# Designing a minibinder for bacterial ribose 5-phosphate isomerase B

Target sequence: MGKKIVIGADHAGFEVKEKIKHMLDELGVEYKDVGTASADSVDYPDFARQVAESVGTGEFEQGMLFCGSGTGMAISANKVRGVRAAVAWNADIARLAREHNNANVLAVPARFASEDEVTAIVKAWFEAEFEGGRHEGRVNKISEIENSSER

Starting minibinder: GNEVVSEEEAIRRMRIVKRLAEELGIKEDMDFYENAMRYINGEISLEEFRRYLEEVVREIEEGRRPR

Predicted structure:
């Protein structure tokens, strides 16, 4: 519950985005999908800007973009104040971007990375947040809630 | 300078960078990946990236690069 993310894709990333939505459901990650809604349309809105603005304003904590190479979408996203977009073609890059650069938008190169690699990239992105990048009292809050429930 | 890099060329550069990282034993080296992305994006030229790589190699050989 707590984390909200916004996701988008161009036509090259559409199918990967749709498959990753199942993984997000399994992980319990809430998301808003801004599109595209079809692999067949040629007149897509600027999904990179929509995702980046939603993150930059603070409406969403993180964004994910699925595209061919990810480079153009990441460049566009990084034009938005408050956005730190990272292209990650493997799990190590995704983890490092979260842990070291505090990246808040992930761009996945759907034409370069295999489906298994994309799965690993997305898992590493979220696991890094839960396992390595957080020192604040989230663990302490969980313990406090559990202790309070027992009295 | 900045150059326009097609999607196909960006993917080709990613393959090259992936191979380089493997050959150099690059792990947890965000500086390397940030500079490689500048090359992939066309923000720096191949010549600029090659000069960077020469420095990386020298630092590794001299034991001066964090791992």

All structures and binding changes here are computed predictions of each variant's interface, not measurements.

## The Ala34, Asp40 variant

Q: The template, the best binder so far, is initially the starting design. What is the net effect on predicted binding of alanine in place of its Glu34 and aspartate in place of its Ile40?

A: A large net loss, so the template stands. Both positions lie in the binder's second helix, where Glu34 hydrogen-bonds to target Asn101 and Ile40 rests against target Trp89. The variant has no reliable docking position. Alanine cannot make that side-chain bond, and aspartate brings charge to an aromatic surface, so either could be responsible.

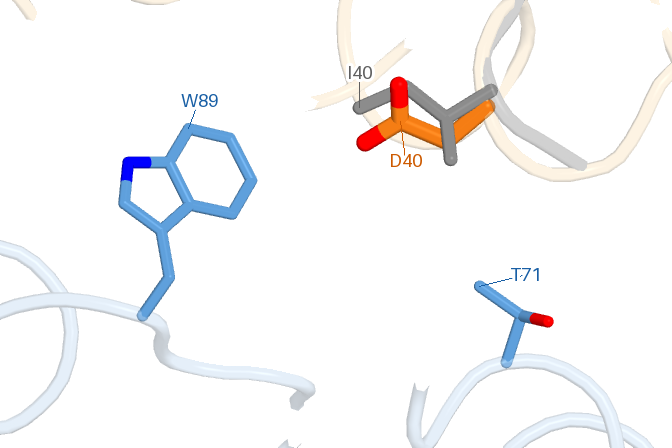
Aspartate in place of binder Ile40 near target Thr71 and Trp89, with the old side chain gray, the new one orange and target residues blue. Only one of the repeated predictions is pictured each time, with dashes for its possible hydrogen bonds; the text follows the consensus of the predictions, so the two can differ.

## The Lys11, Phe28, Pro30 variant

Q: Do lysine in place of Ile11, phenylalanine in place of Glu28 and proline in place of Met30 raise predicted binding?

A: They don't; they lower it sharply, and the template is kept. Binder Ile11, in the first helix, touches target Ser69, Arg111 and Phe112. The binder's loop residue Glu28 pairs with target Arg95, and its Met30 lies against target Leu96 and Asn101. The variant cannot be placed confidently. Charge repulsion at 11, a lost salt bridge and a proline straining the second helix are all plausible causes.

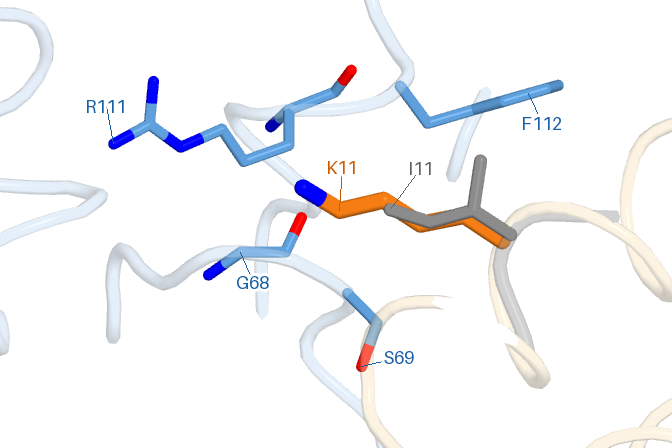
Lysine in place of binder Ile11, with target Gly68, Ser69, Arg111 and Phe112.

## The Lys33, Arg37 variant

Q: With lysine in place of Tyr33 and arginine in place of Met37, is predicted binding tighter, looser or the same?

A: Much looser, and both are dropped. From the binder's second helix, Tyr33 covers target Trp89, Ile93 and Leu96, while Met37 meets target Val87 and Trp89. No convincing complex forms with the replacements, probably because this hydrophobic patch cannot compensate for burying positive charges.

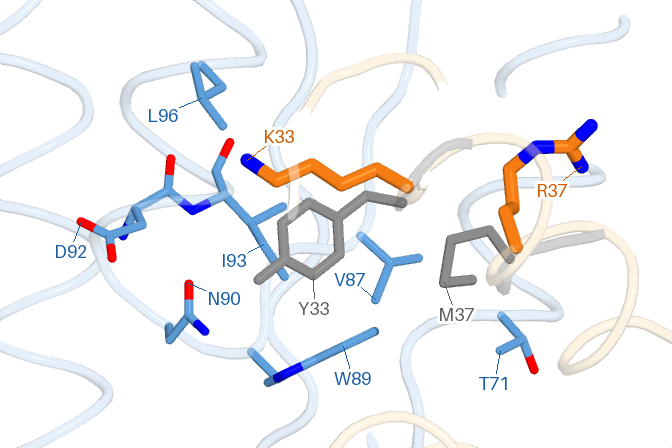
Lysine in place of binder Tyr33 and arginine in place of Met37, near target Val87, Trp89, Ile93 and Leu96.

## The Val50 variant

Q: What is the net effect on predicted binding of valine in place of Arg50?

A: A net gain, and this variant becomes the template. Position 50, in the binder's third helix, makes no consistent target contact with either side chain. Elsewhere, binder Glu28 gains a hydrogen bond to target Asn90 and binder Tyr33 reaches target Val87, while binder Val17 and Met30 lose touch with target Trp89 and Asn101, respectively. The effect seems indirect, and the contacts do not reveal its cause.

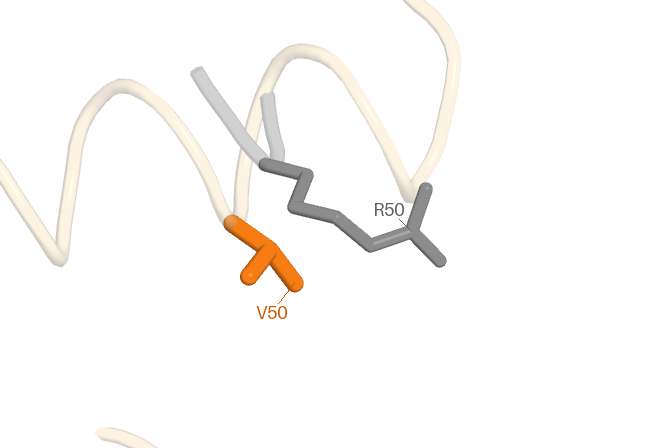
Valine in place of binder Arg50, with no target residue close enough to draw.

## The Arg28 variant

Q: Does arginine in place of Glu28 raise predicted binding?

A: It doesn't; it lowers it greatly, so glutamate stays. In the template this loop residue hydrogen-bonds to target Asn90, whereas the variant has no dependable placement. Since Glu28 pairs with target Arg95 in the starting design, a positive charge may be unwelcome here.

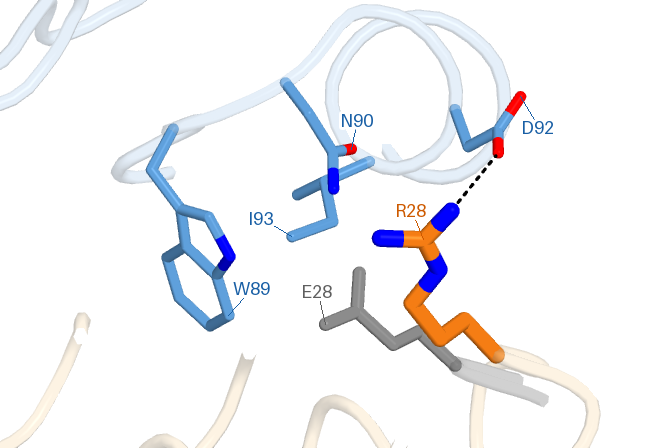
Arginine in place of binder Glu28, with target Trp89, Asn90, Asp92 and Ile93.

## The Leu7, Val11, Met36 variant

Q: Give a verdict on leucine in place of Glu7, valine in place of Ile11 and methionine in place of Ala36: tighter, looser or the same predicted binding?

A: Far looser; the template holds. Binder Glu7 and Ile11 both press on the target's Gly68 and Ser69 loop, with Glu7 hydrogen-bonding to the Gly68 backbone. Binder Ala36 only grazes target Trp89. Leucine cannot keep that bond, valine fills less space and methionine may crowd the tryptophan, but the variant's docking is too uncertain to separate these effects.

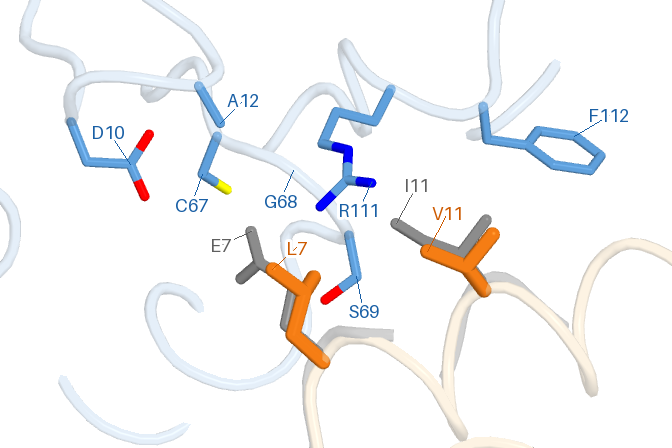
Leucine in place of binder Glu7 and valine in place of Ile11, near target Asp10, Gly68, Ser69, Arg111 and Phe112.

## The Phe15 variant

Q: What is the net effect on predicted binding of phenylalanine in place of Arg15?

A: Essentially none, so the template keeps arginine. Either side chain leans from the binder's first helix onto target Phe112, suggesting that arginine's long stem serves about as well as a ring. Binder Glu7 gains hydrogen bonds to target Ser69 without evident benefit.

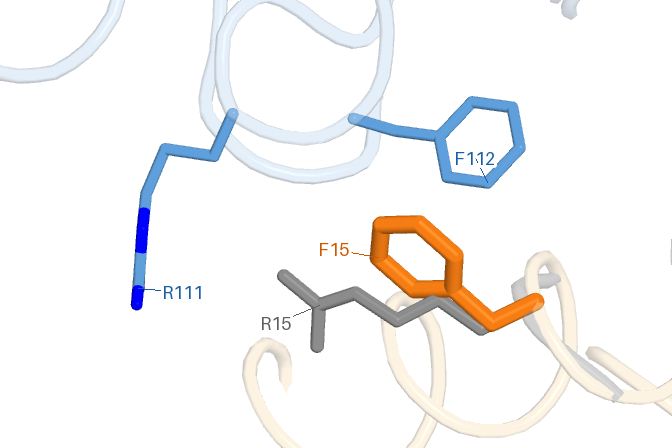
Phenylalanine in place of binder Arg15, with target Arg111 and Phe112.

## The Lys28, Tyr37 variant

Q: Do lysine in place of Glu28 and tyrosine in place of Met37 raise predicted binding?

A: They don't; it falls steeply, and neither is kept. Binder Glu28 bonds to target Asn90 and binder Met37 fits against target Val87 and Trp89, but the variant finds no credible fit. Lysine repeats the charge reversal seen with arginine at 28, and a rigid ring may also be awkward at 37.

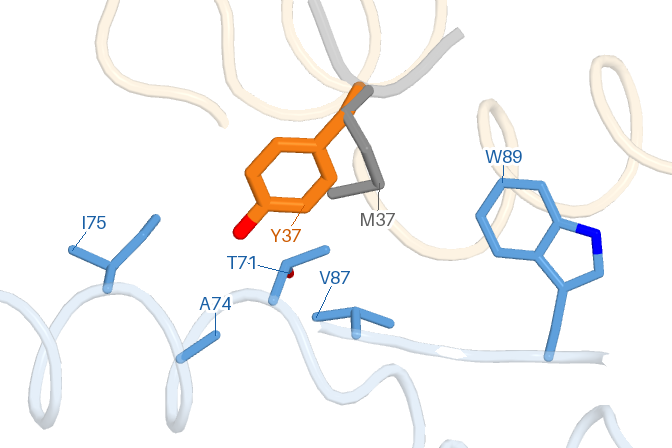
Tyrosine in place of binder Met37, near target Thr71, Ile75, Val87 and Trp89.

## The Lys8, Gln28, Leu36 variant

Q: Is predicted binding tighter, looser or the same with lysine in place of Glu8, glutamine in place of Glu28 and leucine in place of Ala36?

A: Much looser, leaving the template unchanged. Binder Glu8 brushes target Arg111, and binder Ala36 brushes target Trp89. Lysine could repel the former and leucine crowd the latter. Glutamine could in principle retain binder Glu28's bond to target Asn90, but no trustworthy complex emerges to show it.

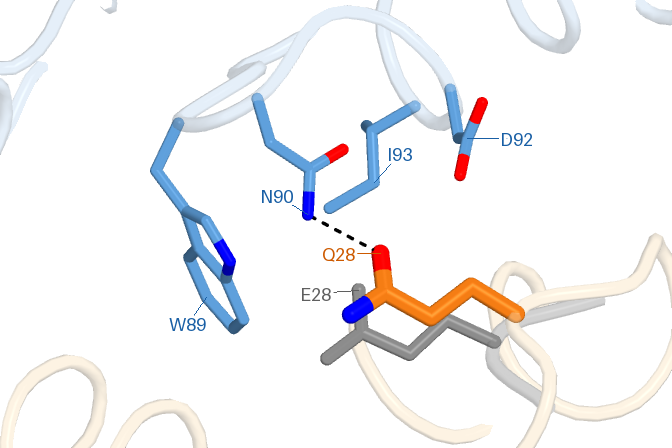
Glutamine in place of binder Glu28, with target Trp89, Asn90, Asp92 and Ile93.

## The Met11, Gln37, Val40 variant

Q: What is the net effect on predicted binding of methionine in place of Ile11, glutamine in place of Met37 and valine in place of Ile40?

A: A large net loss, with no reliable docking, so the template stays. Binder Ile11 sits against the target loops bearing Ser69 and Phe112, while binder Met37 and Ile40 both touch target Trp89. Changing shape at 11, adding polarity at 37 and shortening 40 could each loosen this hydrophobic fit.

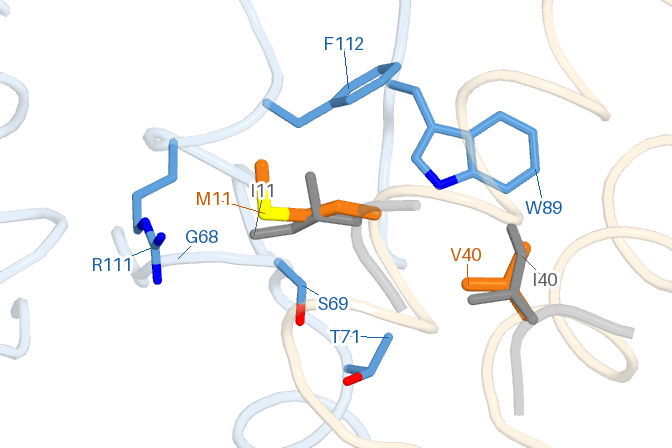
Methionine in place of binder Ile11 and valine in place of Ile40, near target Ser69, Trp89, Arg111 and Phe112.

## The Tyr28, Arg55 variant

Q: Do tyrosine in place of Glu28 and arginine in place of Glu55 raise predicted binding?

A: They do, and both enter the template. Where binder Glu28 bonds to target Asn90, tyrosine instead hydrogen-bonds to target Trp89 and lies against both it and Ile93. Binder Met14 also picks up contact with that tryptophan. Position 55, in the binder's third helix, has no stable target contact before or after. Covering more hydrophobic surface is the likelier explanation, although neither substitution is tested alone.

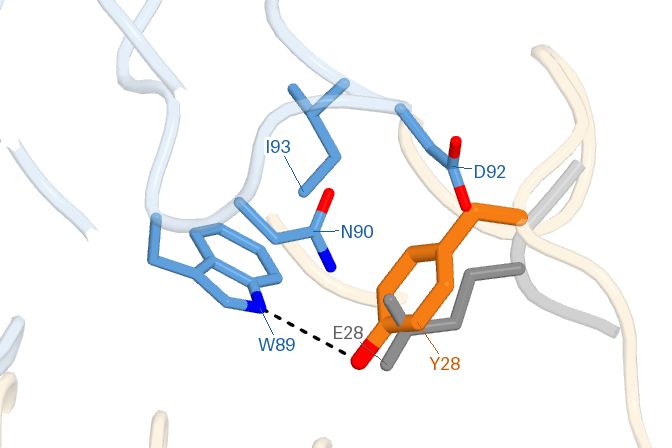
Tyrosine in place of binder Glu28, with target Trp89, Asn90, Asp92 and Ile93.

## The Ile7 variant

Q: Give a verdict on isoleucine in place of Glu7: tighter, looser or the same predicted binding?

A: Far looser, so glutamate remains. Isoleucine still touches target Gly68 but loses the hydrogen bond to its backbone and the contact with target Ser69. Removing a negative charge beside target Asp10 does not compensate, nor does a new salt bridge from binder Glu8 to target Arg111. This loop appears to need a polar partner.

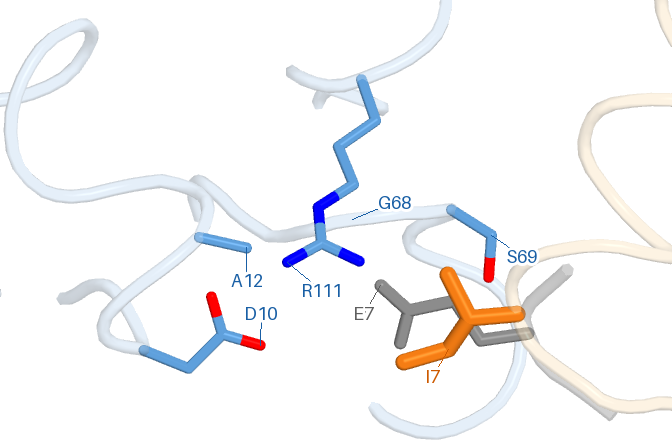
Isoleucine in place of binder Glu7, near target Asp10, Gly68, Ser69 and Arg111.

## The Thr14, Asn28, Ser30 variant

Q: What is the net effect on predicted binding of threonine in place of Met14, asparagine in place of Tyr28 and serine in place of Met30?

A: A large net loss, and all are discarded. Binder Met14 spans target Ser69, Trp89, Pro109 and Phe112; binder Tyr28 covers target Trp89 and Ile93; and binder Met30 meets target Leu96 and His100. The variant lacks a convincing placement, probably because smaller polar side chains leave these surfaces uncovered.

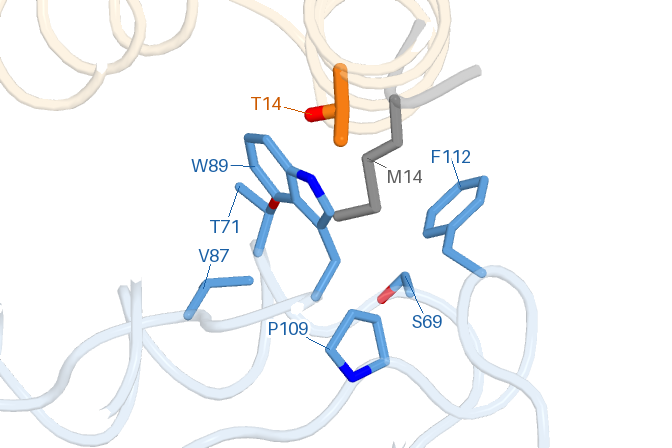
Threonine in place of binder Met14, near target Ser69, Trp89, Pro109 and Phe112.

## The His18, Leu40 variant

Q: Do histidine in place of Lys18 and leucine in place of Ile40 raise predicted binding?

A: They don't; it is roughly flat, and the template is retained. Histidine, in the binder's first helix, keeps lysine's contact with target Phe112 but loses its salt bridge to target Glu117. Leucine holds on to target Trp89 and adds target Thr71, while binder Ala36 settles against the tryptophan. These changes may cancel, or each may matter little.

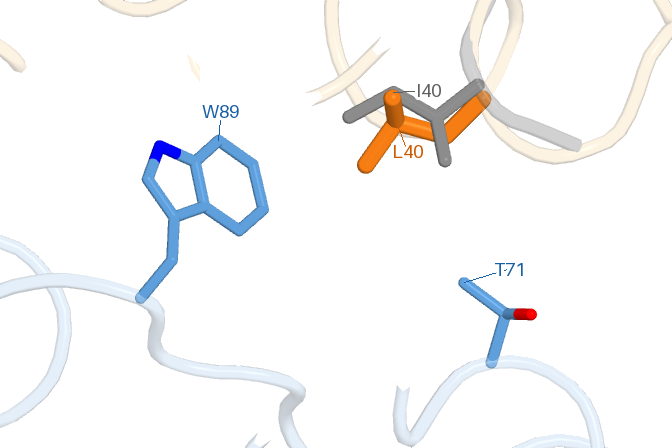
Leucine in place of binder Ile40, with target Thr71 and Trp89.

## The Phe15 variant with Tyr28 and Arg55

Q: On the current template, does phenylalanine in place of Arg15 give tighter, looser or the same predicted binding?

A: About the same, so arginine stays. Both side chains again touch target Phe112, supporting the idea that this contact does not depend on charge.

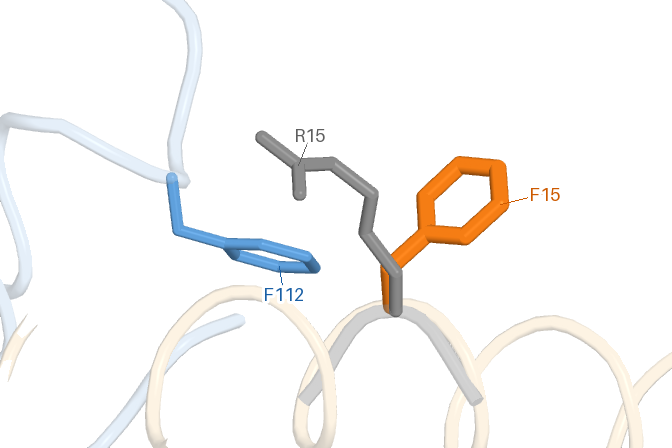
Phenylalanine in place of binder Arg15, beside target Phe112.

## The Arg18, Arg54, Glu66 variant

Q: What is the net effect on predicted binding of arginine in place of Lys18, arginine in place of Glu54 and glutamate in place of Pro66?

A: A net gain, and all three are adopted. Like lysine, binder Arg18 rests on target Phe112 and forms a salt bridge with target Glu117. Binder positions 54, in the third helix, and 66, in the tail, have no lasting target contact before or after. Arginine's broad, flat tip may suit its partners better, but the unchanged contacts do not explain the gain.

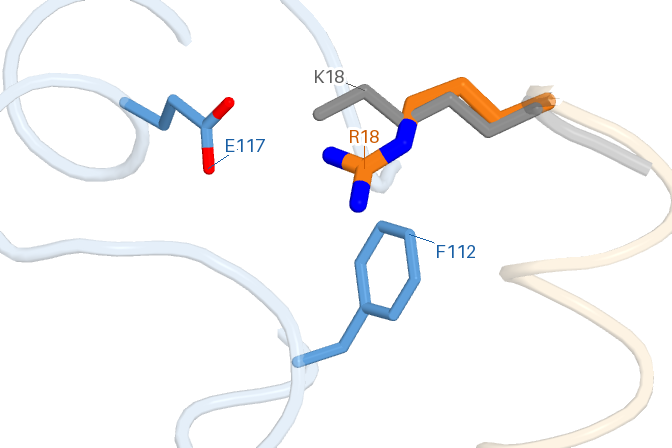
Arginine in place of binder Lys18, with target Phe112 and Glu117.

## What the target wants from a binder

The best design overall carries Arg18, Tyr28, Val50, Arg54, Arg55 and Glu66. Its modelled interface is confident, and its predicted binding is far better than the starting design's.

Final sequence: GNEVVSEEEAIRRMRIVRRLAEELGIKYDMDFYENAMRYINGEISLEEFVRYLRRVVREIEEGRRER

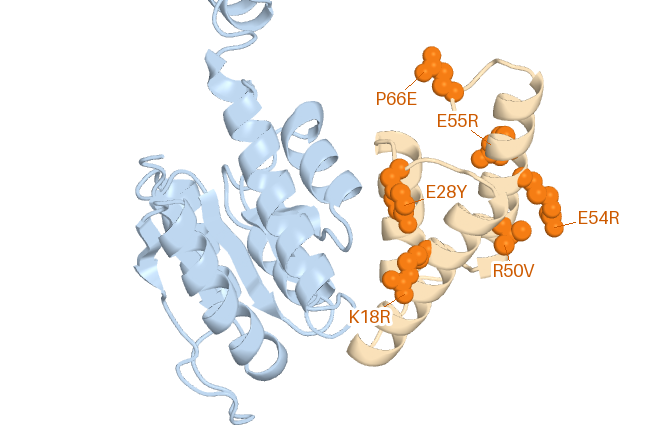
The final complex, with the target pale blue, the binder pale orange and side chains that differ from the start as orange spheres.

The predictions favor hydrophobic cover around target Trp89, supplied by binder Met14, Tyr28, Tyr33, Met37 and Ile40, with Met30 extending it to target Leu96. Leucine also appears tolerated at 40. Target Phe112 is covered by binder Ile11, Met14 and the long side chains at 15 and 18, with arginine or phenylalanine serving at 15.

Polar contacts flank this core. The predictions favor glutamate at binder position 7, bonding to the target's Gly68 backbone and finally pairing with its Arg111, and arginine at 18, facing target Glu117.

They disfavor isoleucine at 7 and arginine at 28, each tested alone. Combined substitutions suggest, less firmly, avoiding charged or small polar residues in the hydrophobic core and bulky ones at 36.